The target is a bacterial DUF4469 domain-containing protein.

Target sequence (its residues carry no prefix): MRKAAGLYKQFQPDKYELSSSKGQVKIFGRKIGPPSKRITLHQKGLKITGAQIIRIDKRGNQEFAAARINHLPTFEQVRLHSQETLFPGTYEITIDFLAKPNQQTESPKRNLFPCIDEPEAWTNATIEIT

Starting antibody Fv (H: for heavy, L: for light, each numbered sequentially): VH: DVQLQESGPGLVKPSQSLSLTCSVTGYSITSTQSWNWIRQFPGNKLEWMGYISSKGKSGYNPSLKNRVSITRDTSKNQFFLKLNSVTAEDTARYYCTRERAALDYWGQGTLVTVSA VL: DIVMTQSQKFMSTSVGDRVSITCKASQNVDIELAWYQQKPGQSPKLLIYSASFRFTGVPDRFTGSGSGTDFTLTINNMKSEDLADYFCQQYDSDPLTFGAGTKLELK

Predicted structure:
Amino acid sequence: MRKAAGLYKQFQPDKYELSSSKGQVKIFGRKIGPPSKRITLHQKGLKITGAQIIRIDKRGNQEFAAARINHLPTFEQVRLHSQETLFPGTYEITIDFLAKPNQQTESPKRNLFPCIDEPEAWTNATIEIT
Amino acid sequence: DVQLQESGPGLVKPSQSLSLTCSVTGYSITSTQSWNWIRQFPGNKLEWMGYISSKGKSGYNPSLKNRVSITRDTSKNQFFLKLNSVTAEDTARYYCTRERAALDYWGQGTLVTVSA
Amino acid sequence: DIVMTQSQKFMSTSVGDRVSITCKASQNVDIELAWYQQKPGQSPKLLIYSASFRFTGVPDRFTGSGSGTDFTLTINNMKSEDLADYFCQQYDSDPLTFGAGTKLELK
Repeated sequence: MRKAAGLYKQFQPDKYELSSSKGQVKIFGRKIGPPSKRITLHQKGLKITGAQIIRIDKRGNQEFAAARINHLPTFEQVRLHSQETLFPGTYEITIDFLAKPNQQTESPKRNLFPCIDEPEAWTNATIEIT
Repeated sequence: DVQLQESGPGLVKPSQSLSLTCSVTGYSITSTQSWNWIRQFPGNKLEWMGYISSKGKSGYNPSLKNRVSITRDTSKNQFFLKLNSVTAEDTARYYCTRERAALDYWGQGTLVTVSA
Repeated sequence: DIVMTQSQKFMSTSVGDRVSITCKASQNVDIELAWYQQKPGQSPKLLIYSASFRFTGVPDRFTGSGSGTDFTLTINNMKSEDLADYFCQQYDSDPLTFGAGTKLELK
């Protein structure tokens, strides 16, 4: 069985900006793993309806179209597939989703919004509600 | 499939301006990458001259003391180098490159000699 | 400006050897470090980006390592076609800067 081991080792989130009224989260963080065409996140009980991937770069922001959004409910995951390779660097990921209205601030946060829901990933991450 | 080709005069007189064209095929210069000019002096030293982004914003090496400008023509998928007030010290092989984190594609380079 | 120092201008080597070329940055550049190979009469070619990732088509005998200020390009099982100039380059901040190069030569 292939494990989804170490999601935080491939993308380290720094901040989430959650819009409860729109069912949207903006995830600010760093891709530190090897170049790849996908980003994998935890989610449980949500439906991801849209995604935008922006690399923050000294040459200006680079927008990558998400070519495909794959739901992997058995692993409580969603994968965002980019048409172009995503290199290590700083990213802003905007995700639209359908969320359930009864919200909890307790773990696991993957029931509330798409995220990297591993204990080590939360040590430096912040959540802002807008 | 991405190819870059430099063109322009190989001989320029001192105090004149050096003008080069980079023609790009197989990739649009308005896509997500950035486009750079690099020169290589006799003795192999490499110097970054500047860039133009996919959005058309330019930035330059301060060492060139505002003598340099980089522009583009998106309809021809070309970008350009202009270097003013050249001296013999500007004699070098000039390369255009694509920047995707690192400089992943380079043209063949064109030798420019500055001589009276 | 971030100064990139390759302390060895020339390195004598033999086919089959392991060769290590070093590069030191004057400031922390994290992993924003590339290595280029240039053979006589040719343009530089990207070998390694992000300090340790091989560019497409680069043989696996080339490996890059390091982060921060100290970086190494290693060629395992040196081949005659590897005789070239090798340059490191940081792309952490403008101006982009290159090392002076290291030329591999046969003993």

All structures and binding changes described here are a computational model's predictions, not experimental observations.

## Mutant 1: L:Ser50Met

L:Ser50, in CDR-L2, only grazes the target's Pro88. With methionine here, the modelled interaction is about as strong as before, so the starting design stays. The longer side chain does pack against Pro88, but this added nonpolar contact brings no evident benefit.

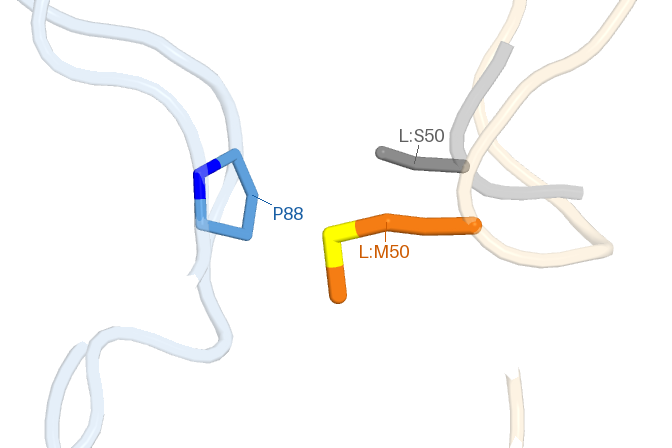
L:Ser50Met beside Pro88, with the old side chain in gray, the new one in orange and the target in blue. Each close-up shows one of several predicted models, with close polar atoms joined by dashes; only those that persist from model to model count as bonds in the text.

## Mutant 2: H:Tyr51Arg + L:Phe53Tyr + L:Asp94Lys

H:Tyr51 in CDR-H2 lies against Arg59, and L:Asp94 in CDR-L3 forms a salt bridge with the same arginine. L:Phe53 in CDR-L2 rests on Pro34 and Pro35.

By the model, this mutant is far less likely to bind, and it is dropped. It has no reliable pose. Placing positive charges around Arg59 plausibly causes repulsion, although the three mutations cannot be judged separately.

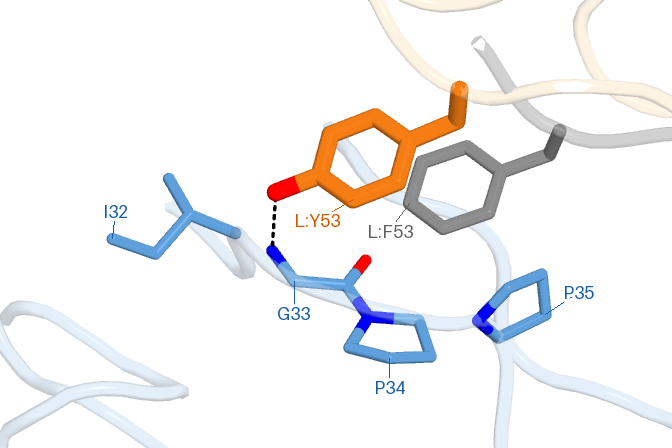
L:Phe53Tyr with Ile32, Gly33, Pro34 and Pro35.

## Mutant 3: H:Tyr51Asp

This time the tyrosine against Arg59 is replaced alone. The mutation is computed to be strongly unfavorable, and the starting design is kept. The model cannot place the mutant with confidence, even though aspartate complements arginine's charge. Since both charged replacements fare badly, this pose probably depends on the broad aromatic surface that tyrosine offers Arg59.

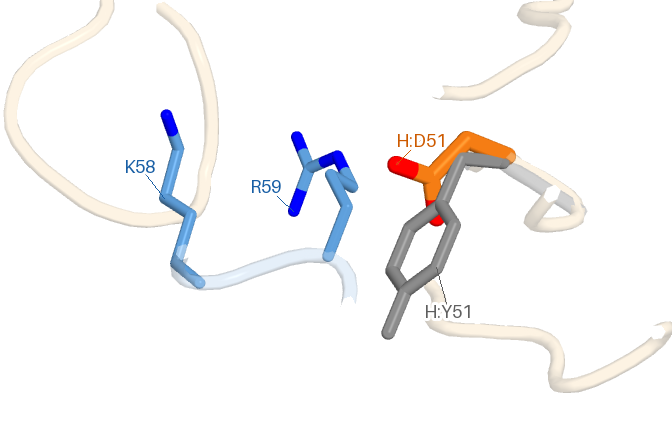
H:Tyr51Asp laid onto the earlier design's pose, with Lys58 and Arg59.

## Mutant 4: H:Tyr27Lys

H:Tyr27, in CDR-H1, makes only slight contact with Glu84. Lysine leaves predicted binding essentially unchanged and is not adopted. It finds no lasting partner on the target, a reminder that a nearby opposite charge does not guarantee a salt bridge.

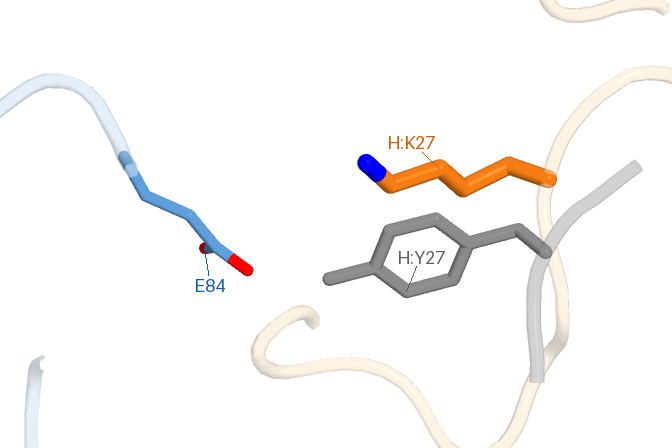
H:Tyr27Lys with Glu84.

## Mutant 5: H:Gln33Phe + L:Phe55Tyr

H:Gln33 in CDR-H1 brushes Glu84, while L:Phe55 in CDR-L2 has no consistent contact with the target. The modelled interaction gets stronger, and this pair gives the best design so far.

H:Phe33 packs against Gln62 and Phe64. Its neighbor H:Thr32 gives up hydrogen bonds to Gln62 and Glu84 and also settles against Gln62 and Phe64. L:Tyr55 still makes no steady contact. Better nonpolar packing around Phe64 is a reasonable explanation, but neither mutation is tested alone.

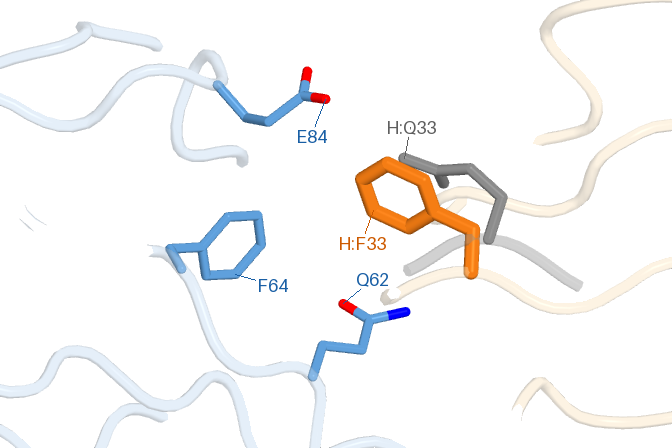
H:Gln33Phe with Gln62, Phe64 and Glu84.

## Mutant 6: L:Phe53Met + L:Leu96Arg

L:Phe53 now covers Gly33, Pro34, Pro35 and Pro88, and L:Leu96 in CDR-L3 sits at the edge of Lys58 and Arg59. The pair is computed to be very unfavorable and is discarded.

No dependable pose emerges. Methionine lacks the flat face that suits proline rings, and arginine brings positive charge toward an already basic loop. Either could be responsible.

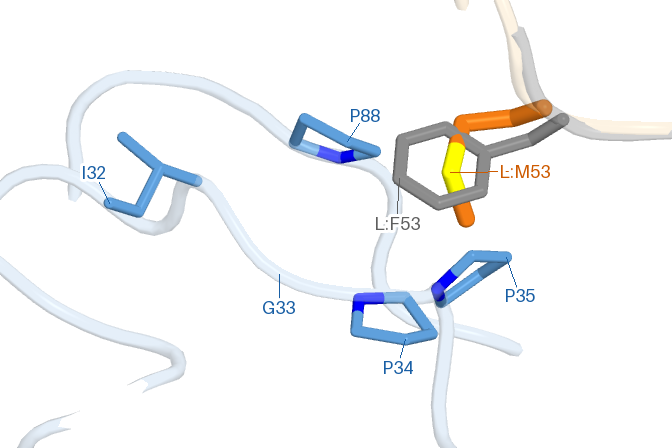
L:Phe53Met laid onto the earlier design's pose, with Ile32, Gly33, Pro34, Pro35 and Pro88.

## Mutant 7: L:Asp94Trp

Here only the aspartate that pairs with Arg59 changes. Binding becomes much less likely, by the model, so mutant 5 remains the best design so far. The model finds no convincing pose. Tryptophan removes the charge and adds considerable bulk, and this mutant alone cannot tell us which matters more.

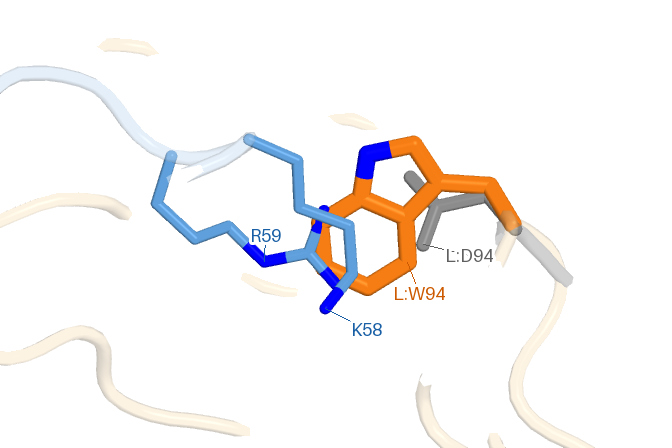
L:Asp94Trp laid onto the earlier design's pose, with Lys58 and Arg59.

## Mutant 8: L:Tyr49Thr

L:Tyr49, a framework residue just before CDR-L2, packs against Pro35 and Phe87. Threonine is computed to be favorable and is carried forward. It keeps the contact with Phe87 but no longer packs on Pro35, so the contacts do not explain the gain. Perhaps the smaller side chain lets its neighbors fit more comfortably.

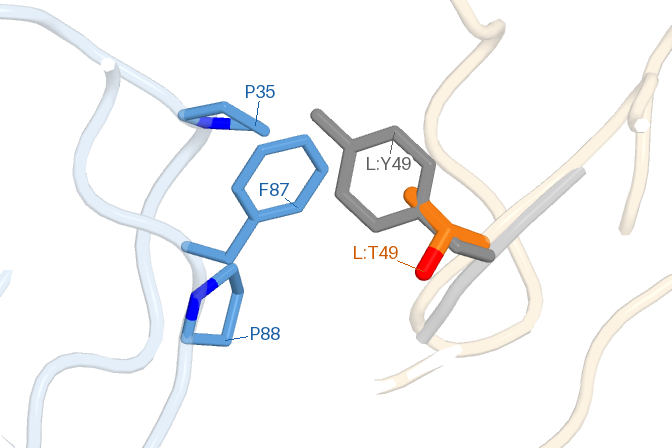
L:Tyr49Thr with Pro35, Phe87 and Pro88.

## Mutant 9: H:Glu99Met + L:Ser50Val + L:Ser93Glu

H:Glu99 in CDR-H3 forms salt bridges with Lys58 and Arg59 and packs along Arg59, though it also lies near the like-charged Asp57. L:Ser50 now rests on Pro88, and L:Ser93 in CDR-L3 skims Lys58. The modelled interaction gets much weaker, and mutant 8 stands.

H:Met99 makes a backbone hydrogen bond to Gln62 but loses the salt bridges. L:Val50 stays on Pro88, while L:Glu93 only skims Lys58 and Arg59. New contacts appear elsewhere, including a salt bridge from H:Lys55 to Glu63, but L:Tyr91 loses its backbone hydrogen bond to Lys58. Removing the acid at H:99 is the likeliest cause, though it is not isolated.

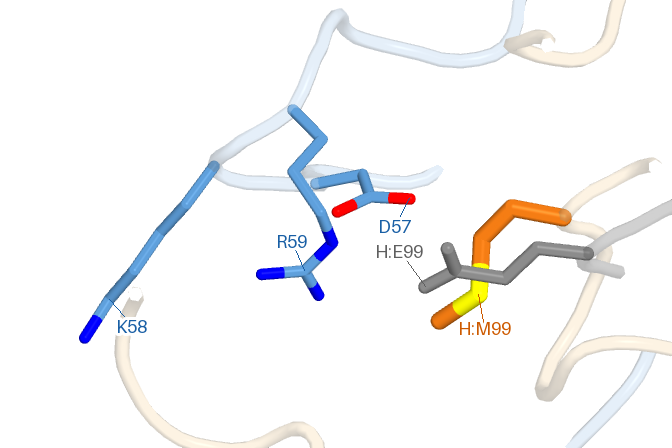
H:Glu99Met with Asp57, Lys58 and Arg59.

## Mutant 10: H:Phe33Leu + H:Glu99Asp + H:Arg100Gln

H:Phe33 packs against Gln62, Phe64 and Glu84, and H:Glu99 pairs with Lys58 and Arg59. H:Arg100, also in CDR-H3, forms a salt bridge with Glu84 and lies on Phe87.

This mutant is far less likely to bind, by the model, and is set aside. Its pose is too uncertain to interpret. It removes an aromatic ring, shortens an acid and neutralizes an arginine all at once, so no single mutation can be blamed.

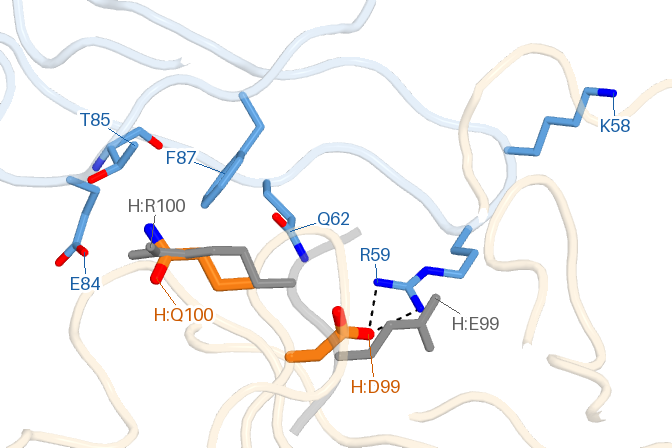
H:Arg100Gln and H:Glu99Asp with Lys58, Arg59, Gln62, Glu84, Thr85 and Phe87.

## Mutant 11: H:Thr32Val

H:Thr32 packs against Gln62 and Phe64 and hydrogen-bonds to the backbone of Glu63. Valine is computed to be roughly neutral, so threonine stays. The similarly shaped side chain keeps the packing without the hydrogen bond, suggesting that shape matters more here than the hydroxyl group.

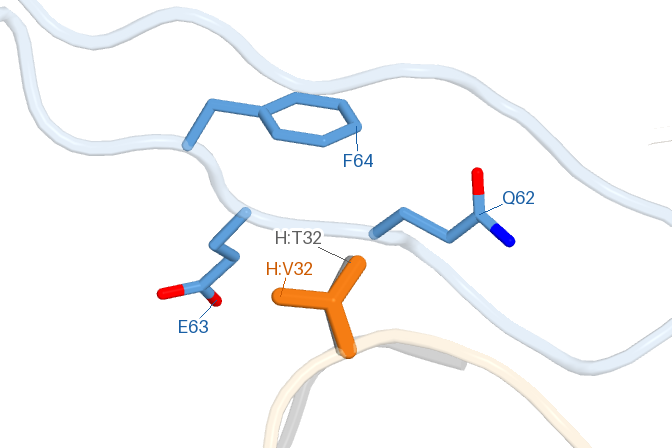
H:Thr32Val with Gln62, Glu63 and Phe64.

## Mutant 12: L:Asp92Gly

L:Asp92 in CDR-L3 has only a glancing contact with Lys58. The modelled interaction hardly changes, and the mutation is not kept. Glycine remains just within reach of Lys58, so the aspartate side chain seems to contribute little in this pose.

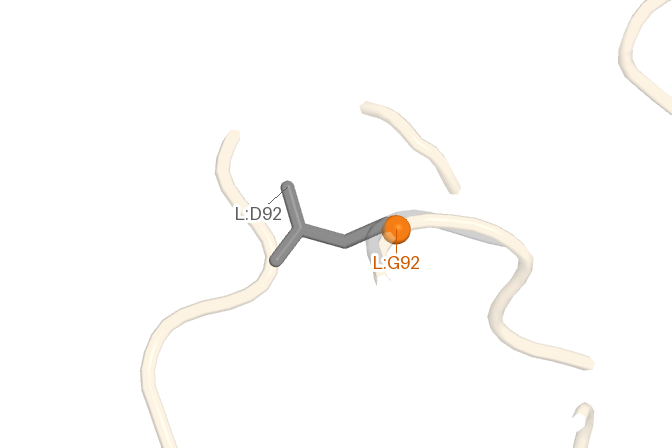
L:Asp92Gly, with no target residue close enough to be drawn.

## Mutant 13: L:Asp94Glu

This mutation lengthens the acid paired with Arg59 by one methylene group. It is computed to be unfavorable, and aspartate is retained.

L:Glu94 keeps the salt bridge and adds packing against Arg59. However, H:Glu99 loses its salt bridge to Lys58, and L:Tyr91 loses its backbone hydrogen bond to that lysine. Gains elsewhere, such as H:Lys55 pairing with Glu63, evidently do not compensate. Together with the tryptophan result, this suggests that extra length at L:94 disturbs the fit of the Lys58–Arg59 loop even when the charge is preserved.

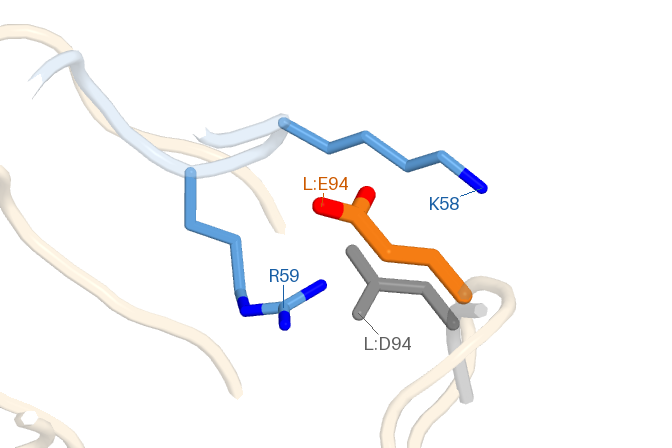
L:Asp94Glu with Lys58 and Arg59.

## Mutant 14: H:Ala101Pro

H:Ala101 in CDR-H3 barely reaches Arg55. Proline makes binding more likely, by the model, giving a new best design so far. Its ring packs against Arg55 and Phe87. The gain probably comes from filling this space, and proline may also stiffen the loop in a suitable shape.

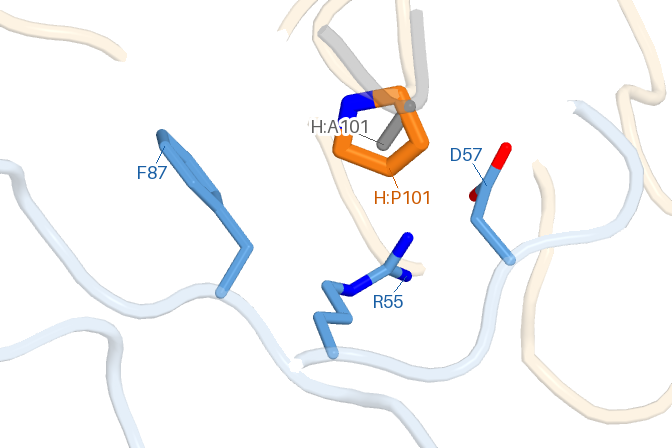
H:Ala101Pro with Arg55, Asp57 and Phe87.

## Mutant 15: H:Thr32Val + H:Glu99Asp + L:Asp94Ala

H:Thr32 rests on Gln62 and Phe64. H:Glu99 pairs with Lys58 and Arg59 while sitting close to Asp57, and L:Asp94 also pairs with Arg59. The modelled interaction gets stronger, and all three mutations are carried forward.

The pose shifts. H:Val32 packs against Gln62, Phe64 and Glu84 and makes a backbone hydrogen bond to Gln62. H:Asp99 keeps a salt bridge to Arg59 without crowding Asp57, while L:Ala94 only grazes Arg59. H:Tyr27 now packs on Glu84, and H:Lys55 pairs with Glu63. In exchange, H:Phe33 leaves Phe64, H:Ser34 and H:Tyr51 stop packing on Arg59, and H:Arg100 moves near that like-charged residue.

Shorter side chains around Arg59 may allow the new fit, but the credit belongs to the combination. Note that H:Thr32Val was neutral alone, H:Glu99Asp was part of a discarded mutant, and the salt bridge from L:94 is dispensable in this setting.

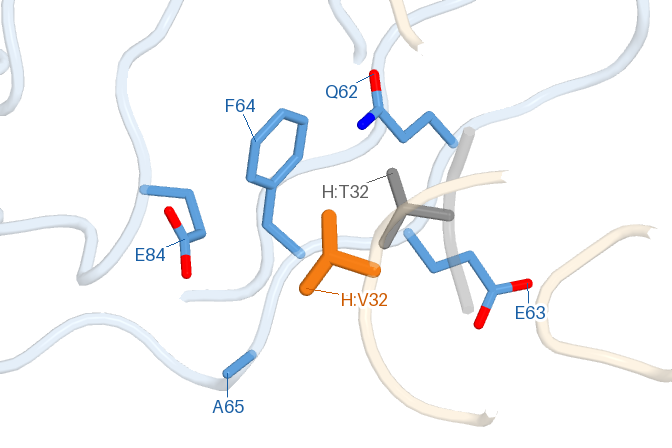
H:Thr32Val with Gln62, Glu63, Phe64, Ala65 and Glu84.

## Mutant 16: H:Asp99Glu + H:Arg100Glu

H:Asp99 pairs with Arg59. In the shifted pose, H:Arg100 forms a salt bridge with Asp57, packs along Arg59 and Gln62, and hydrogen-bonds to the backbone of Gly60. The pair is computed to be highly unfavorable and is rejected.

The model gives no trustworthy pose. Glutamate at H:100 would face Asp57 with a like charge and could not donate the side-chain hydrogen bond to Gly60. That is the more obvious suspect, although the longer acid at H:99 may also fit poorly.

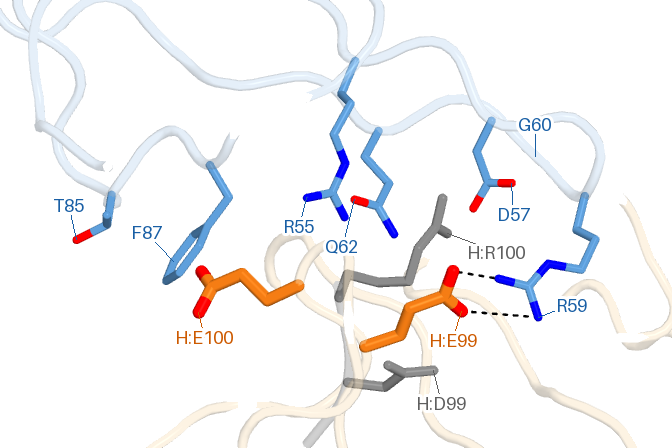
H:Arg100Glu and H:Asp99Glu with Arg55, Asp57, Arg59, Gly60, Gln62, Thr85 and Phe87.

## The best design and what the target wants

Mutant 15 is the best design overall. It has a confidently modelled interface and is predicted to be far more likely to bind than the starting Fv. It carries H:Thr32Val + H:Gln33Phe + H:Glu99Asp + H:Ala101Pro + L:Tyr49Thr + L:Phe55Tyr + L:Asp94Ala.

Final sequence: VH: DVQLQESGPGLVKPSQSLSLTCSVTGYSITSVFSWNWIRQFPGNKLEWMGYISSKGKSGYNPSLKNRVSITRDTSKNQFFLKLNSVTAEDTARYYCTRDRPALDYWGQGTLVTVSA VL: DIVMTQSQKFMSTSVGDRVSITCKASQNVDIELAWYQQKPGQSPKLLITSASFRYTGVPDRFTGSGSGTDFTLTINNMKSEDLADYFCQQYDSAPLTFGAGTKLELK

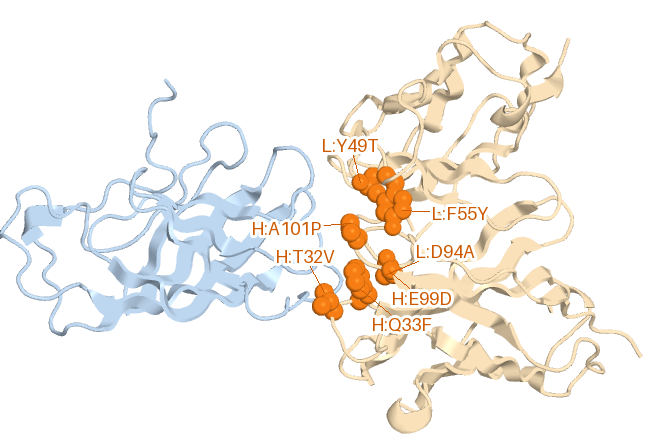
The whole final complex, with the target in pale blue, the binder in pale orange and the side chains that differ from the start as orange spheres.

The predictions favor a binder built around the target loop from Asp57 to Phe64, with Arg59 at its center. They favor an acid at H:99 to meet Arg59, arginine at H:100 to reach Asp57, and a small side chain at L:94. L:Leu96 packs on Arg59, and the backbones of H:Pro101 and L:Tyr91 hydrogen-bond to it. Further salt bridges link L:Asp92 to Lys58, L:Glu32 to Arg55, L:Asp30 to Arg30 and H:Lys55 to Glu63, though their individual value in the final pose is untested.

On either side, the model favors close packing. Compact proline at H:101 and threonine at L:49 suit Phe87, and L:Phe53 covers Gly33, Pro34, Pro35 and Pro88. Valine at H:32 fits Gln62 and Phe64, with the aromatic H:Tyr27 and H:Phe33 against Glu84.

The predictions argue against longer side chains at L:94 and, at least in the starting pose, against trading H:Tyr51 for a charged residue. Less certainly, because these mutations came only in combinations, they discourage adding positive charge beside Lys58 and Arg59, removing the acid at H:99, and replacing H:Arg100 or L:Phe53.